The target is a phosphohistidine phosphatase from Pasteurellaceae, or possibly one domain of it.

Target sequence: MRIFIMRHGEAEMAAKSDAERNLTVHGIRQAEEQGLWLSEAANHIDKVIVSPYNRALQSYDHLAGKTETRLPLEIETWEAVTPYGNSTIVVDYLATLHKEGVKNVLIVSHLPFVEDLVTALCESPQQVGFSTGTIAEIEWEGEEGEFICSHRPEI

The site spans several loops and helices and mixes charged groups with aromatic and proline rings. A 68-residue minibinder lies against it with two helices.

Starting binder sequence: MPDFELWSKEQQEAMMAESRRLLRAYMREYRRLRRADRFAPANVRRLAELYAKSIEVRKILNELDRLQ

Predicted starting complex, target first:
């Protein structure tokens, strides 16, 4: 199973609450660039899991607006992929998806969670370098996964 | 929670680095104990303590990330 783990694009510092912080114009451009990159990386995504925070939802929406990759009609929003999420619960769900024959998963989330999830899947820390908009690719078959590569926006 | 906006960039970066190390250590031990026996009475208490500590560190990291 291929797992694409994205940190949201650059977000504004101020909002009514942390969950309501929106992408900057630059953050939107980052998400759009990663949508174009995803077109070359994968022909389809079977499952999309996104944090309910505005900046993560907006990152997915702008990525989806630019990608040629076939995306599912519906996404899953899940509190477990917020900054405060539990990687062990997410790994358990990914194991269920793997048994169901899911091939390609996209997760849109935040620091520190994206690093915690990579460590949990690979069973060791990986040096991904999650700047805003970065996507990491993990190959995982239910145990010790492999960090394949990461792609950060050029802008 | 300290007002990290009043800290120097160097102080913010140092706290971020330390908080990331703590989170990795807490989650490594959490996963180890959960895999061993998450229902053993001694492990139930320790798992709850590790998770609570991880949440406090994640609050620090999320605030520092907001400030860049």

Binder helix 1 runs past the target's Thr88 and its acidic Asp92, Glu115 and Asp116. Helix 2 follows the target loop from Pro83 to Asn86 and reaches Arg7, Met13, Asp18 and Arg21. Both helices touch the target's Pro112. All structures and binding changes described here are computational predictions, not experimental observations.

The first design carries R31S, and it is predicted to bind less strongly than the starting binder. Arg31, on binder helix 1, forms a salt bridge with the target's Asp116 and rests against Ala120. With serine there, the binder cannot be placed with confidence. A short, neutral side chain probably cannot replace either the reach or the charge of arginine.

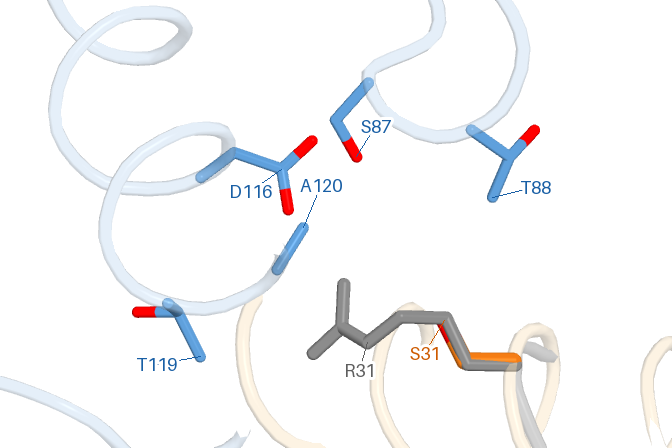
R31S laid onto the earlier pose, with the old side chain in gray, the new one in orange and target residues, including Asp116 and Ala120, in blue. Each close-up shows one of several predicted models, with close polar atoms joined by dashes; some don't hold up in repeat predictions, and the text doesn't count them.

Taken on its own, R58Q appears to disfavor binding in the model. The binder's Arg58, on helix 2, lies against the target's Tyr84 and Pro112, hydrogen bonds to the Gly85 backbone and pairs with Asp116. The variant has no reliable pose. Glutamine can still donate hydrogen bonds, but it may be too short here, or the site may need a positive charge.

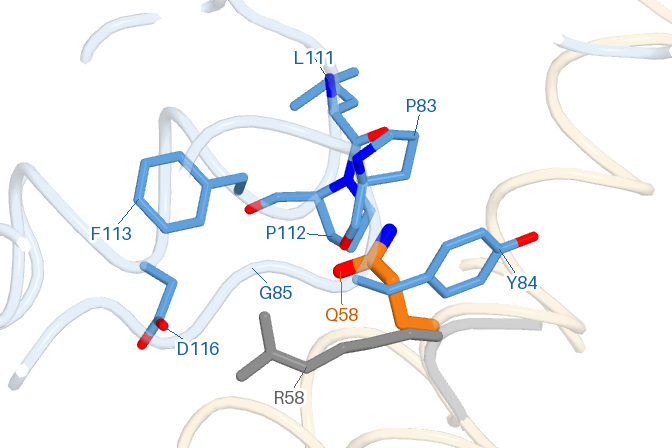
R58Q laid onto the earlier pose, near target Tyr84, Gly85, Pro112 and Asp116.

The predicted effect of K59W, again relative to the starting binder, is to reduce binding. Lys59 on binder helix 2 leans on the target's Tyr84. Tryptophan could in principle stack with that ring, but no dependable complex emerges. Its rigid bulk may fit less easily than a flexible lysine chain.

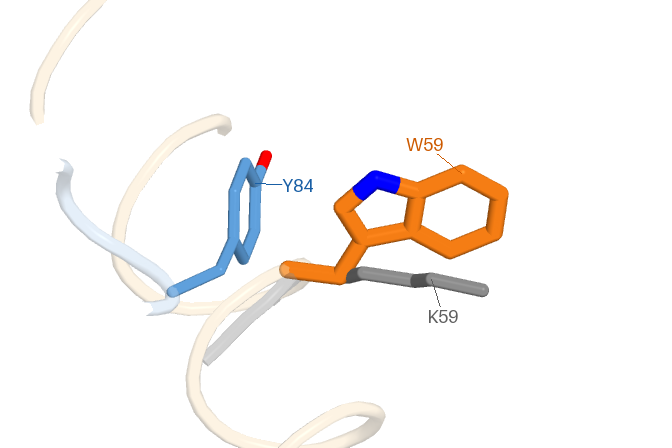
K59W laid onto the earlier pose, beside target Tyr84.

The model suggests that D65A hinders recognition of the target. Asp65, late in binder helix 2, makes a salt bridge with Arg7 on a target strand. Alanine has no carboxylate to offer, and the binder's placement becomes uncertain. The charge pair probably helps secure this end of the helix.

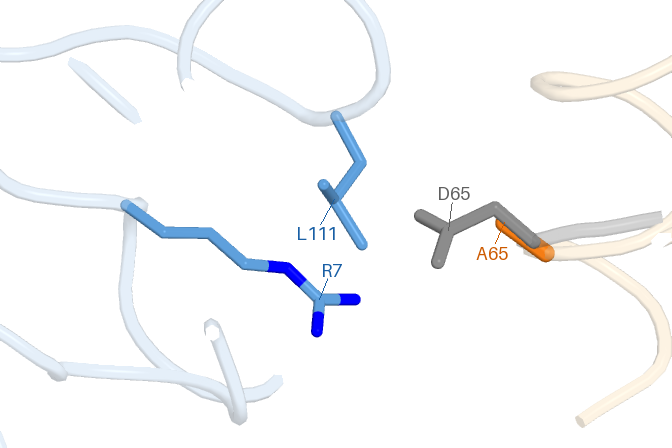
D65A laid onto the earlier pose, with target Arg7 and Leu111.

The R58F variant loses predicted affinity, so the starting binder remains the best design so far. Phenylalanine might cover the target's Tyr84 and Pro112 as arginine does, but its ring can neither hydrogen bond to Gly85 nor pair with Asp116. No trustworthy pose results, which suggests that nonpolar contact alone is not enough here.

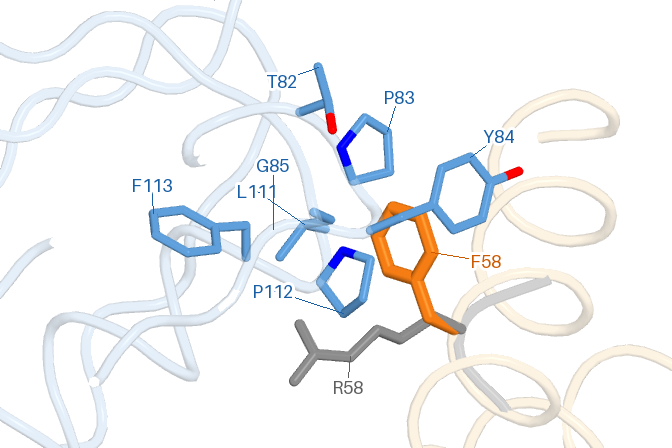
R58F laid onto the earlier pose, among target Tyr84, Gly85, Pro112 and Phe113.

The next design carries R58K, and it is predicted to bind far more strongly than the starting binder. Lys58 keeps the contacts with the target's Tyr84 and Pro112 and the hydrogen bond to the Gly85 backbone, while giving up the salt bridge to Asp116. Read alongside glutamine and phenylalanine, this suggests a preference for a long, positively charged donor, with lysine's compact tip fitting better than arginine's broad one. R58K is carried forward.

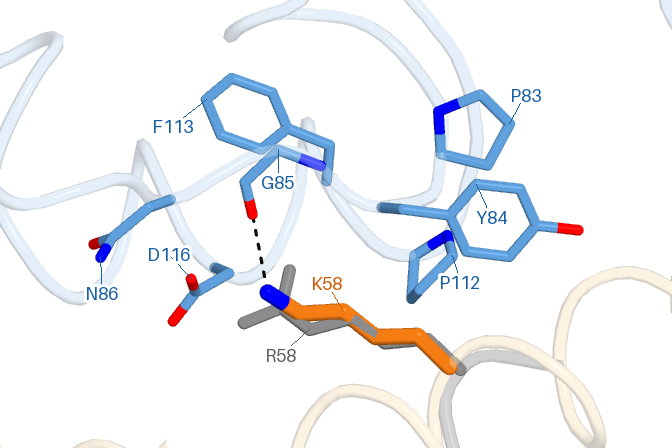
R58K with target Tyr84, Gly85, Pro112 and Asp116.

Added to this design, V for Arg at binder position 31 (R31V) appears to disfavor binding strongly in the model. Valine cannot reproduce Arg31's salt bridge to the target's Asp116 and may fall short of Ala120, and the complex is no longer well defined. Both serine and valine fare worse than arginine, pointing to a need for length or charge. Valine's branching also tends to suit helices poorly.

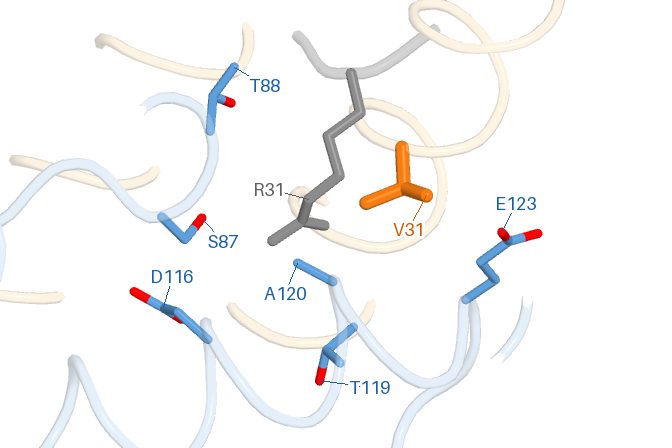
R31V with target Thr88, Asp116, Ala120 and Glu123.

Relative to the best design so far, what R66Q does to predicted binding is reduce it sharply. Arg66, near the binder's C terminus, hydrogen bonds to the backbone of the target's Met13 and lies along Arg21. The glutamine variant has no convincing placement, perhaps because the shorter side chain cannot span the gap to those loop residues.

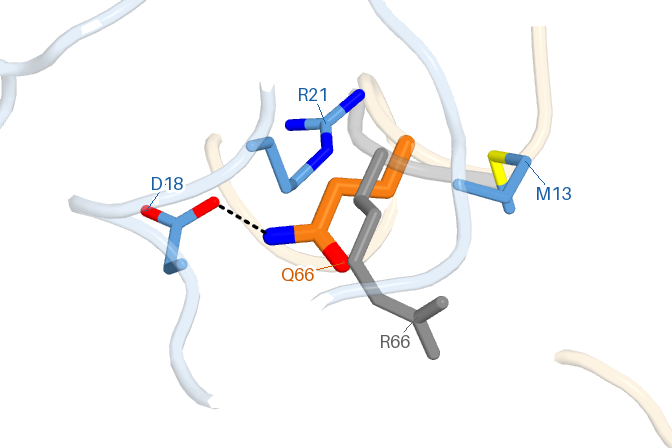
R66Q with target Met13, Asp18 and Arg21.

The calculation suggests that Y30H greatly hinders recognition. In the best design so far, Tyr30 on binder helix 1 hydrogen bonds to the target's Asn86. Histidine is also aromatic and polar, but its smaller ring probably cannot put a bonding atom where the tyrosine hydroxyl sits. The variant's pose is too uncertain to confirm this.

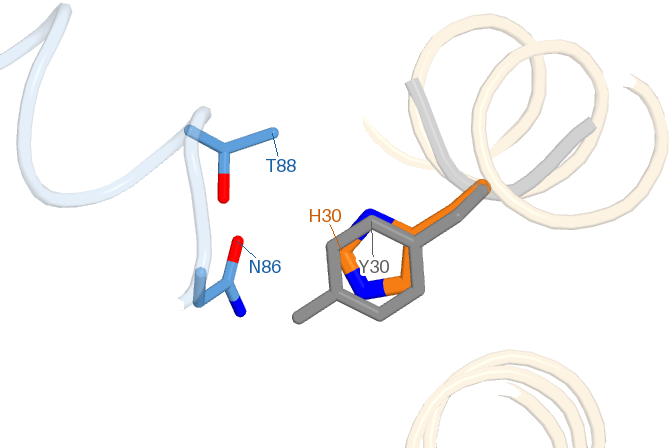
Y30H laid onto the earlier pose, near target Asn86 and Thr88.

The Y51N variant gains a great deal of predicted affinity. Tyr51 on binder helix 2 only rests against the target's Asn86, whereas Asn51 hydrogen bonds to it. A small amide may be a better partner for this polar loop residue, and removing the large ring may also let the helix settle more comfortably. The best design so far is now Y51N+R58K.

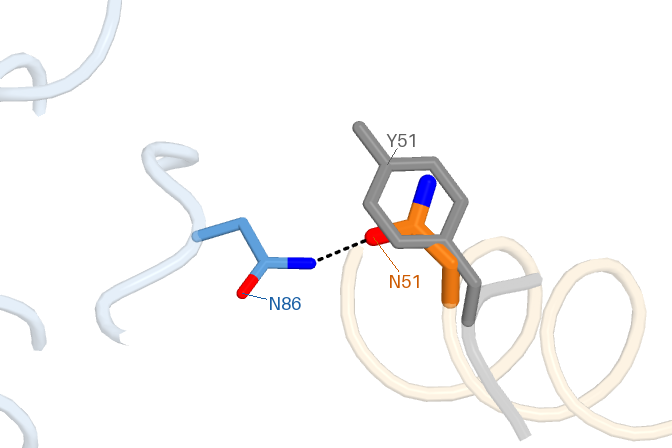
Y51N beside target Asn86.

With L23F added, the binder is expected to bind far less strongly. Leu23 on binder helix 1 makes nonpolar contact with the target's Pro112, as do Lys58 and Leu61 from helix 2. Phenylalanine keeps the hydrophobic character but yields no reliable complex. Its larger, flat ring plausibly crowds this shared patch.

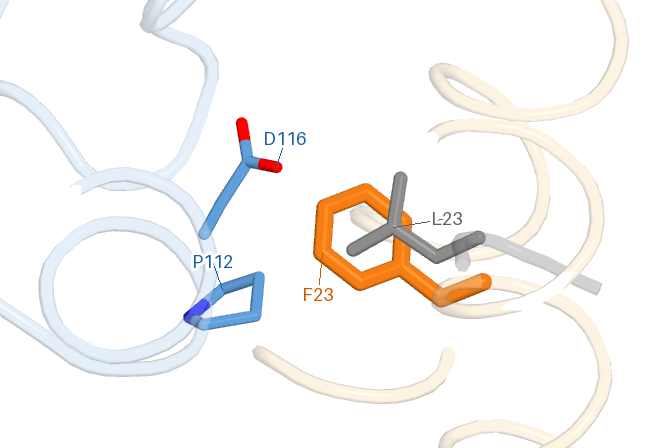
L23F with target Pro112 and Asp116.

As a single swap on the best design so far, R34Y appears to favor binding in the model. Arg34 on binder helix 1 touches the target's Thr88 and forms a salt bridge with Asp92. Tyr34 lies against both and hydrogen bonds to Asp92, while the neighboring binder Arg35 gains a salt bridge to the target's Glu123. The broader packing and new pairing seem to outweigh the lost charge pair. R34Y+Y51N+R58K goes forward.

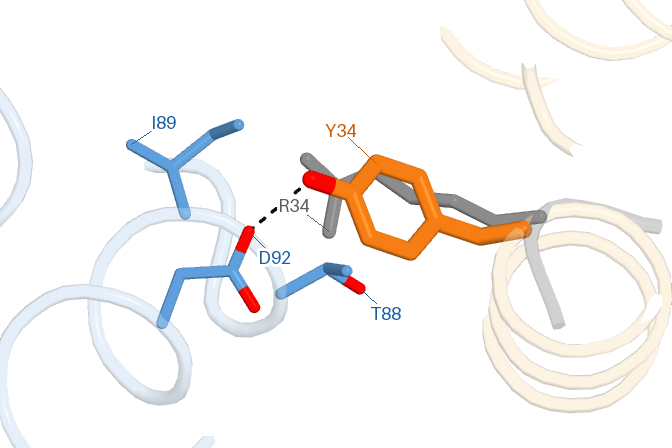
R34Y with target Thr88, Ile89 and Asp92.

The computed effect of R66E on this design is to reduce binding. Like arginine, the binder's Glu66 touches the target's Met13 and Arg21. It trades the hydrogen bond to the Met13 backbone for salt bridges with Arg7 and Arg21 and a hydrogen bond to His8. Elsewhere, binder Tyr34 picks up contact with target Ile89, but the salt bridges from binder Asp65 to target Arg7 and from binder Arg31 to target Asp116 disappear. Glutamate may compete with its neighbor for Arg7 and shift the binder, so that an attractive local match costs more than it brings.

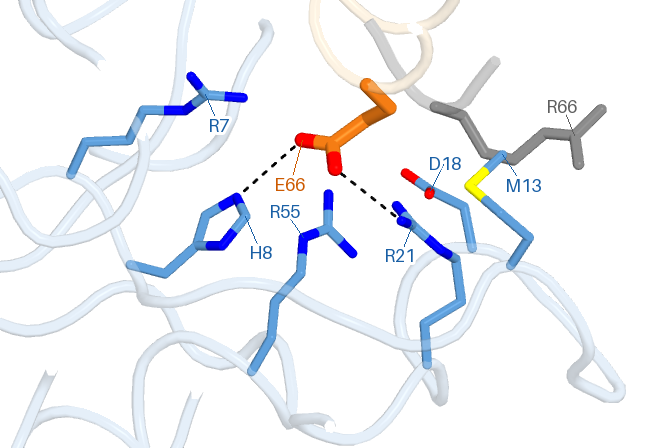
R66E with target Arg7, His8, Met13 and Arg21.

The model suggests that S8T has essentially no effect on recognition. Position 8 lies in a binder loop, where neither serine nor threonine makes lasting contact with the target. A conservative swap away from the interface has little to disturb, and Ser8 stays.

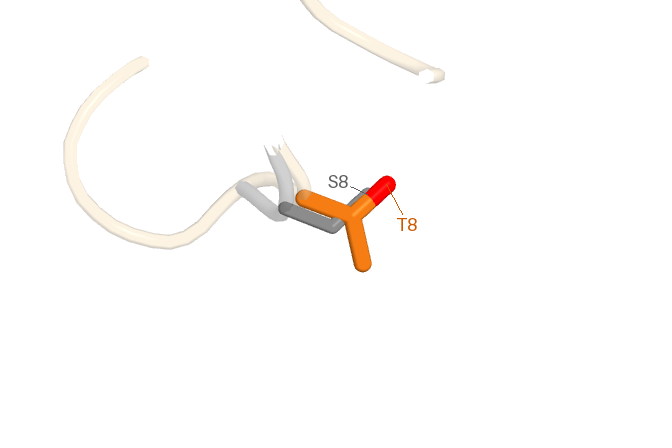
S8T, with no target residue close enough to be drawn.

The N62Q variant loses predicted affinity. On binder helix 2, both Asn62 and Gln62 hydrogen bond to the target's Asp18 and Tyr84 and sit against Pro83 and Tyr84. The differences lie elsewhere: binder Leu23 leaves target Pro112, and binder Met27 and Arg31 lose their respective packing and salt bridge with target Asp116. New contacts from binder Tyr34 to target Ile89 and from binder Lys58 to Asp116 do not compensate. The extra methylene may preserve its local bonds by nudging the rest of the binder out of position.

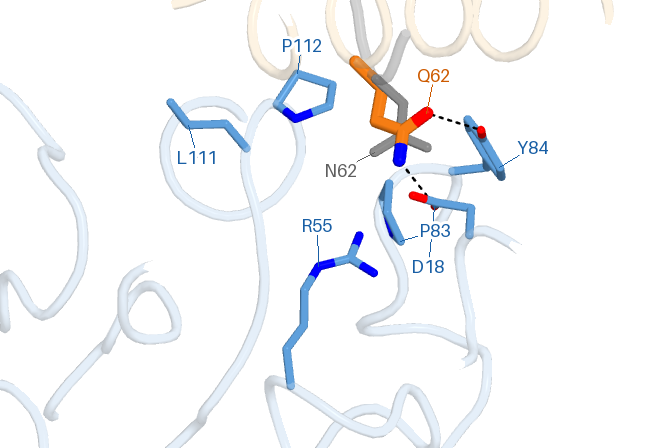
N62Q with target Asp18, Pro83, Tyr84 and Pro112.

The design carrying V44R is predicted to bind far less strongly than the best design so far. Neither valine nor arginine at this position on binder helix 2 touches the target consistently, although the salt bridge from binder Arg31 to target Asp116 is lost. The contacts do not readily explain so large a drop. An effect on the binder's own fold is possible.

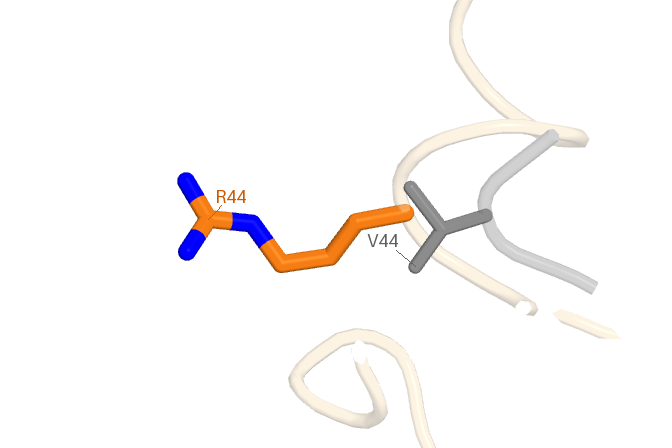
V44R, with no target residue near enough to appear.

Taken on its own, R35K appears neutral for predicted binding. Arg35 on binder helix 1 lies against the target's Glu123 and forms a salt bridge with it, whereas Lys35 only grazes that residue. This pairing therefore seems to contribute little, which hints that the earlier gain from R34Y owes more to the tyrosine itself. Arg35 is retained.

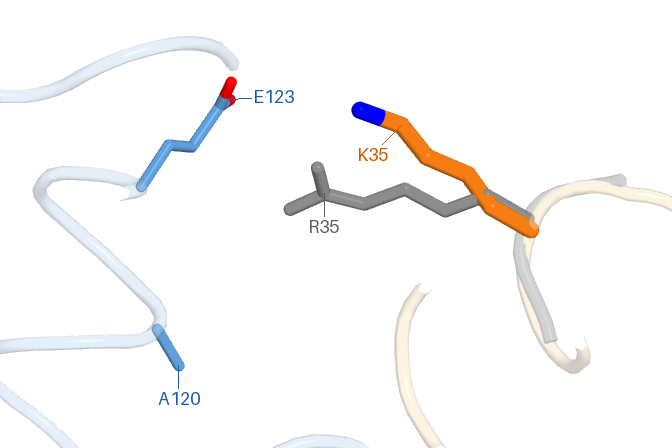
R35K with target Ala120 and Glu123.

The best design overall is R34Y+Y51N+R58K. It has a confidently modelled interface and is predicted to bind far better than the starting binder.

Final binder sequence: MPDFELWSKEQQEAMMAESRRLLRAYMREYRRLYRADRFAPANVRRLAELNAKSIEVKKILNELDRLQ

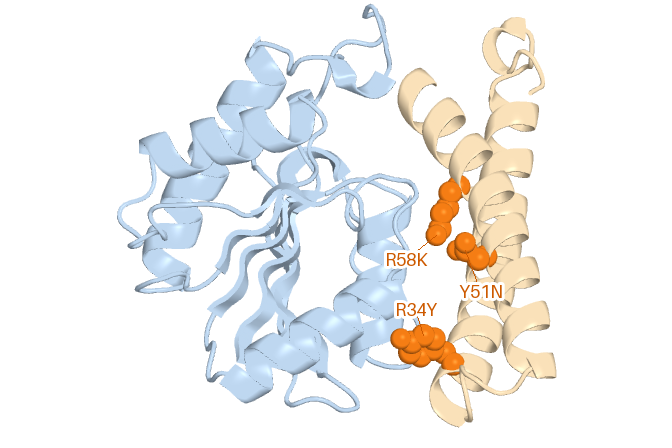
The whole final complex, with the target in pale blue, the binder in pale orange and the side chains that differ from the start as orange spheres.

On binder helix 2, the predictions favor lysine at 58, lying against the target's Tyr84 and Pro112 and bonding to the Gly85 backbone, over arginine, glutamine or phenylalanine. Around the same target tyrosine, they prefer lysine to tryptophan at binder position 59 and asparagine to the longer glutamine at 62. The helix end does best with an acid at 65 for target Arg7 and arginine at 66 for the target's Met13 backbone. At binder position 51, asparagine is much preferred to tyrosine. Its hydrogen bond to target Asn86 is not among the final design's contacts, so small size may matter more than that bond.

On binder helix 1, the predictions favor leucine at 23 against target Pro112, tyrosine at 30 to reach target Asn86, arginine at 31 for target Asp116, and tyrosine at 34 over target Thr88 and Asp92. Binder position 35 tolerates lysine, and loop position 8 tolerates threonine. The swaps to avoid, by these predictions, are aromatic rings at 23, 58 or 59, shorter side chains at 30, 31, 65 or 66, arginine at 44, and any that keep or add local bonds at the expense of contacts across the rest of the interface.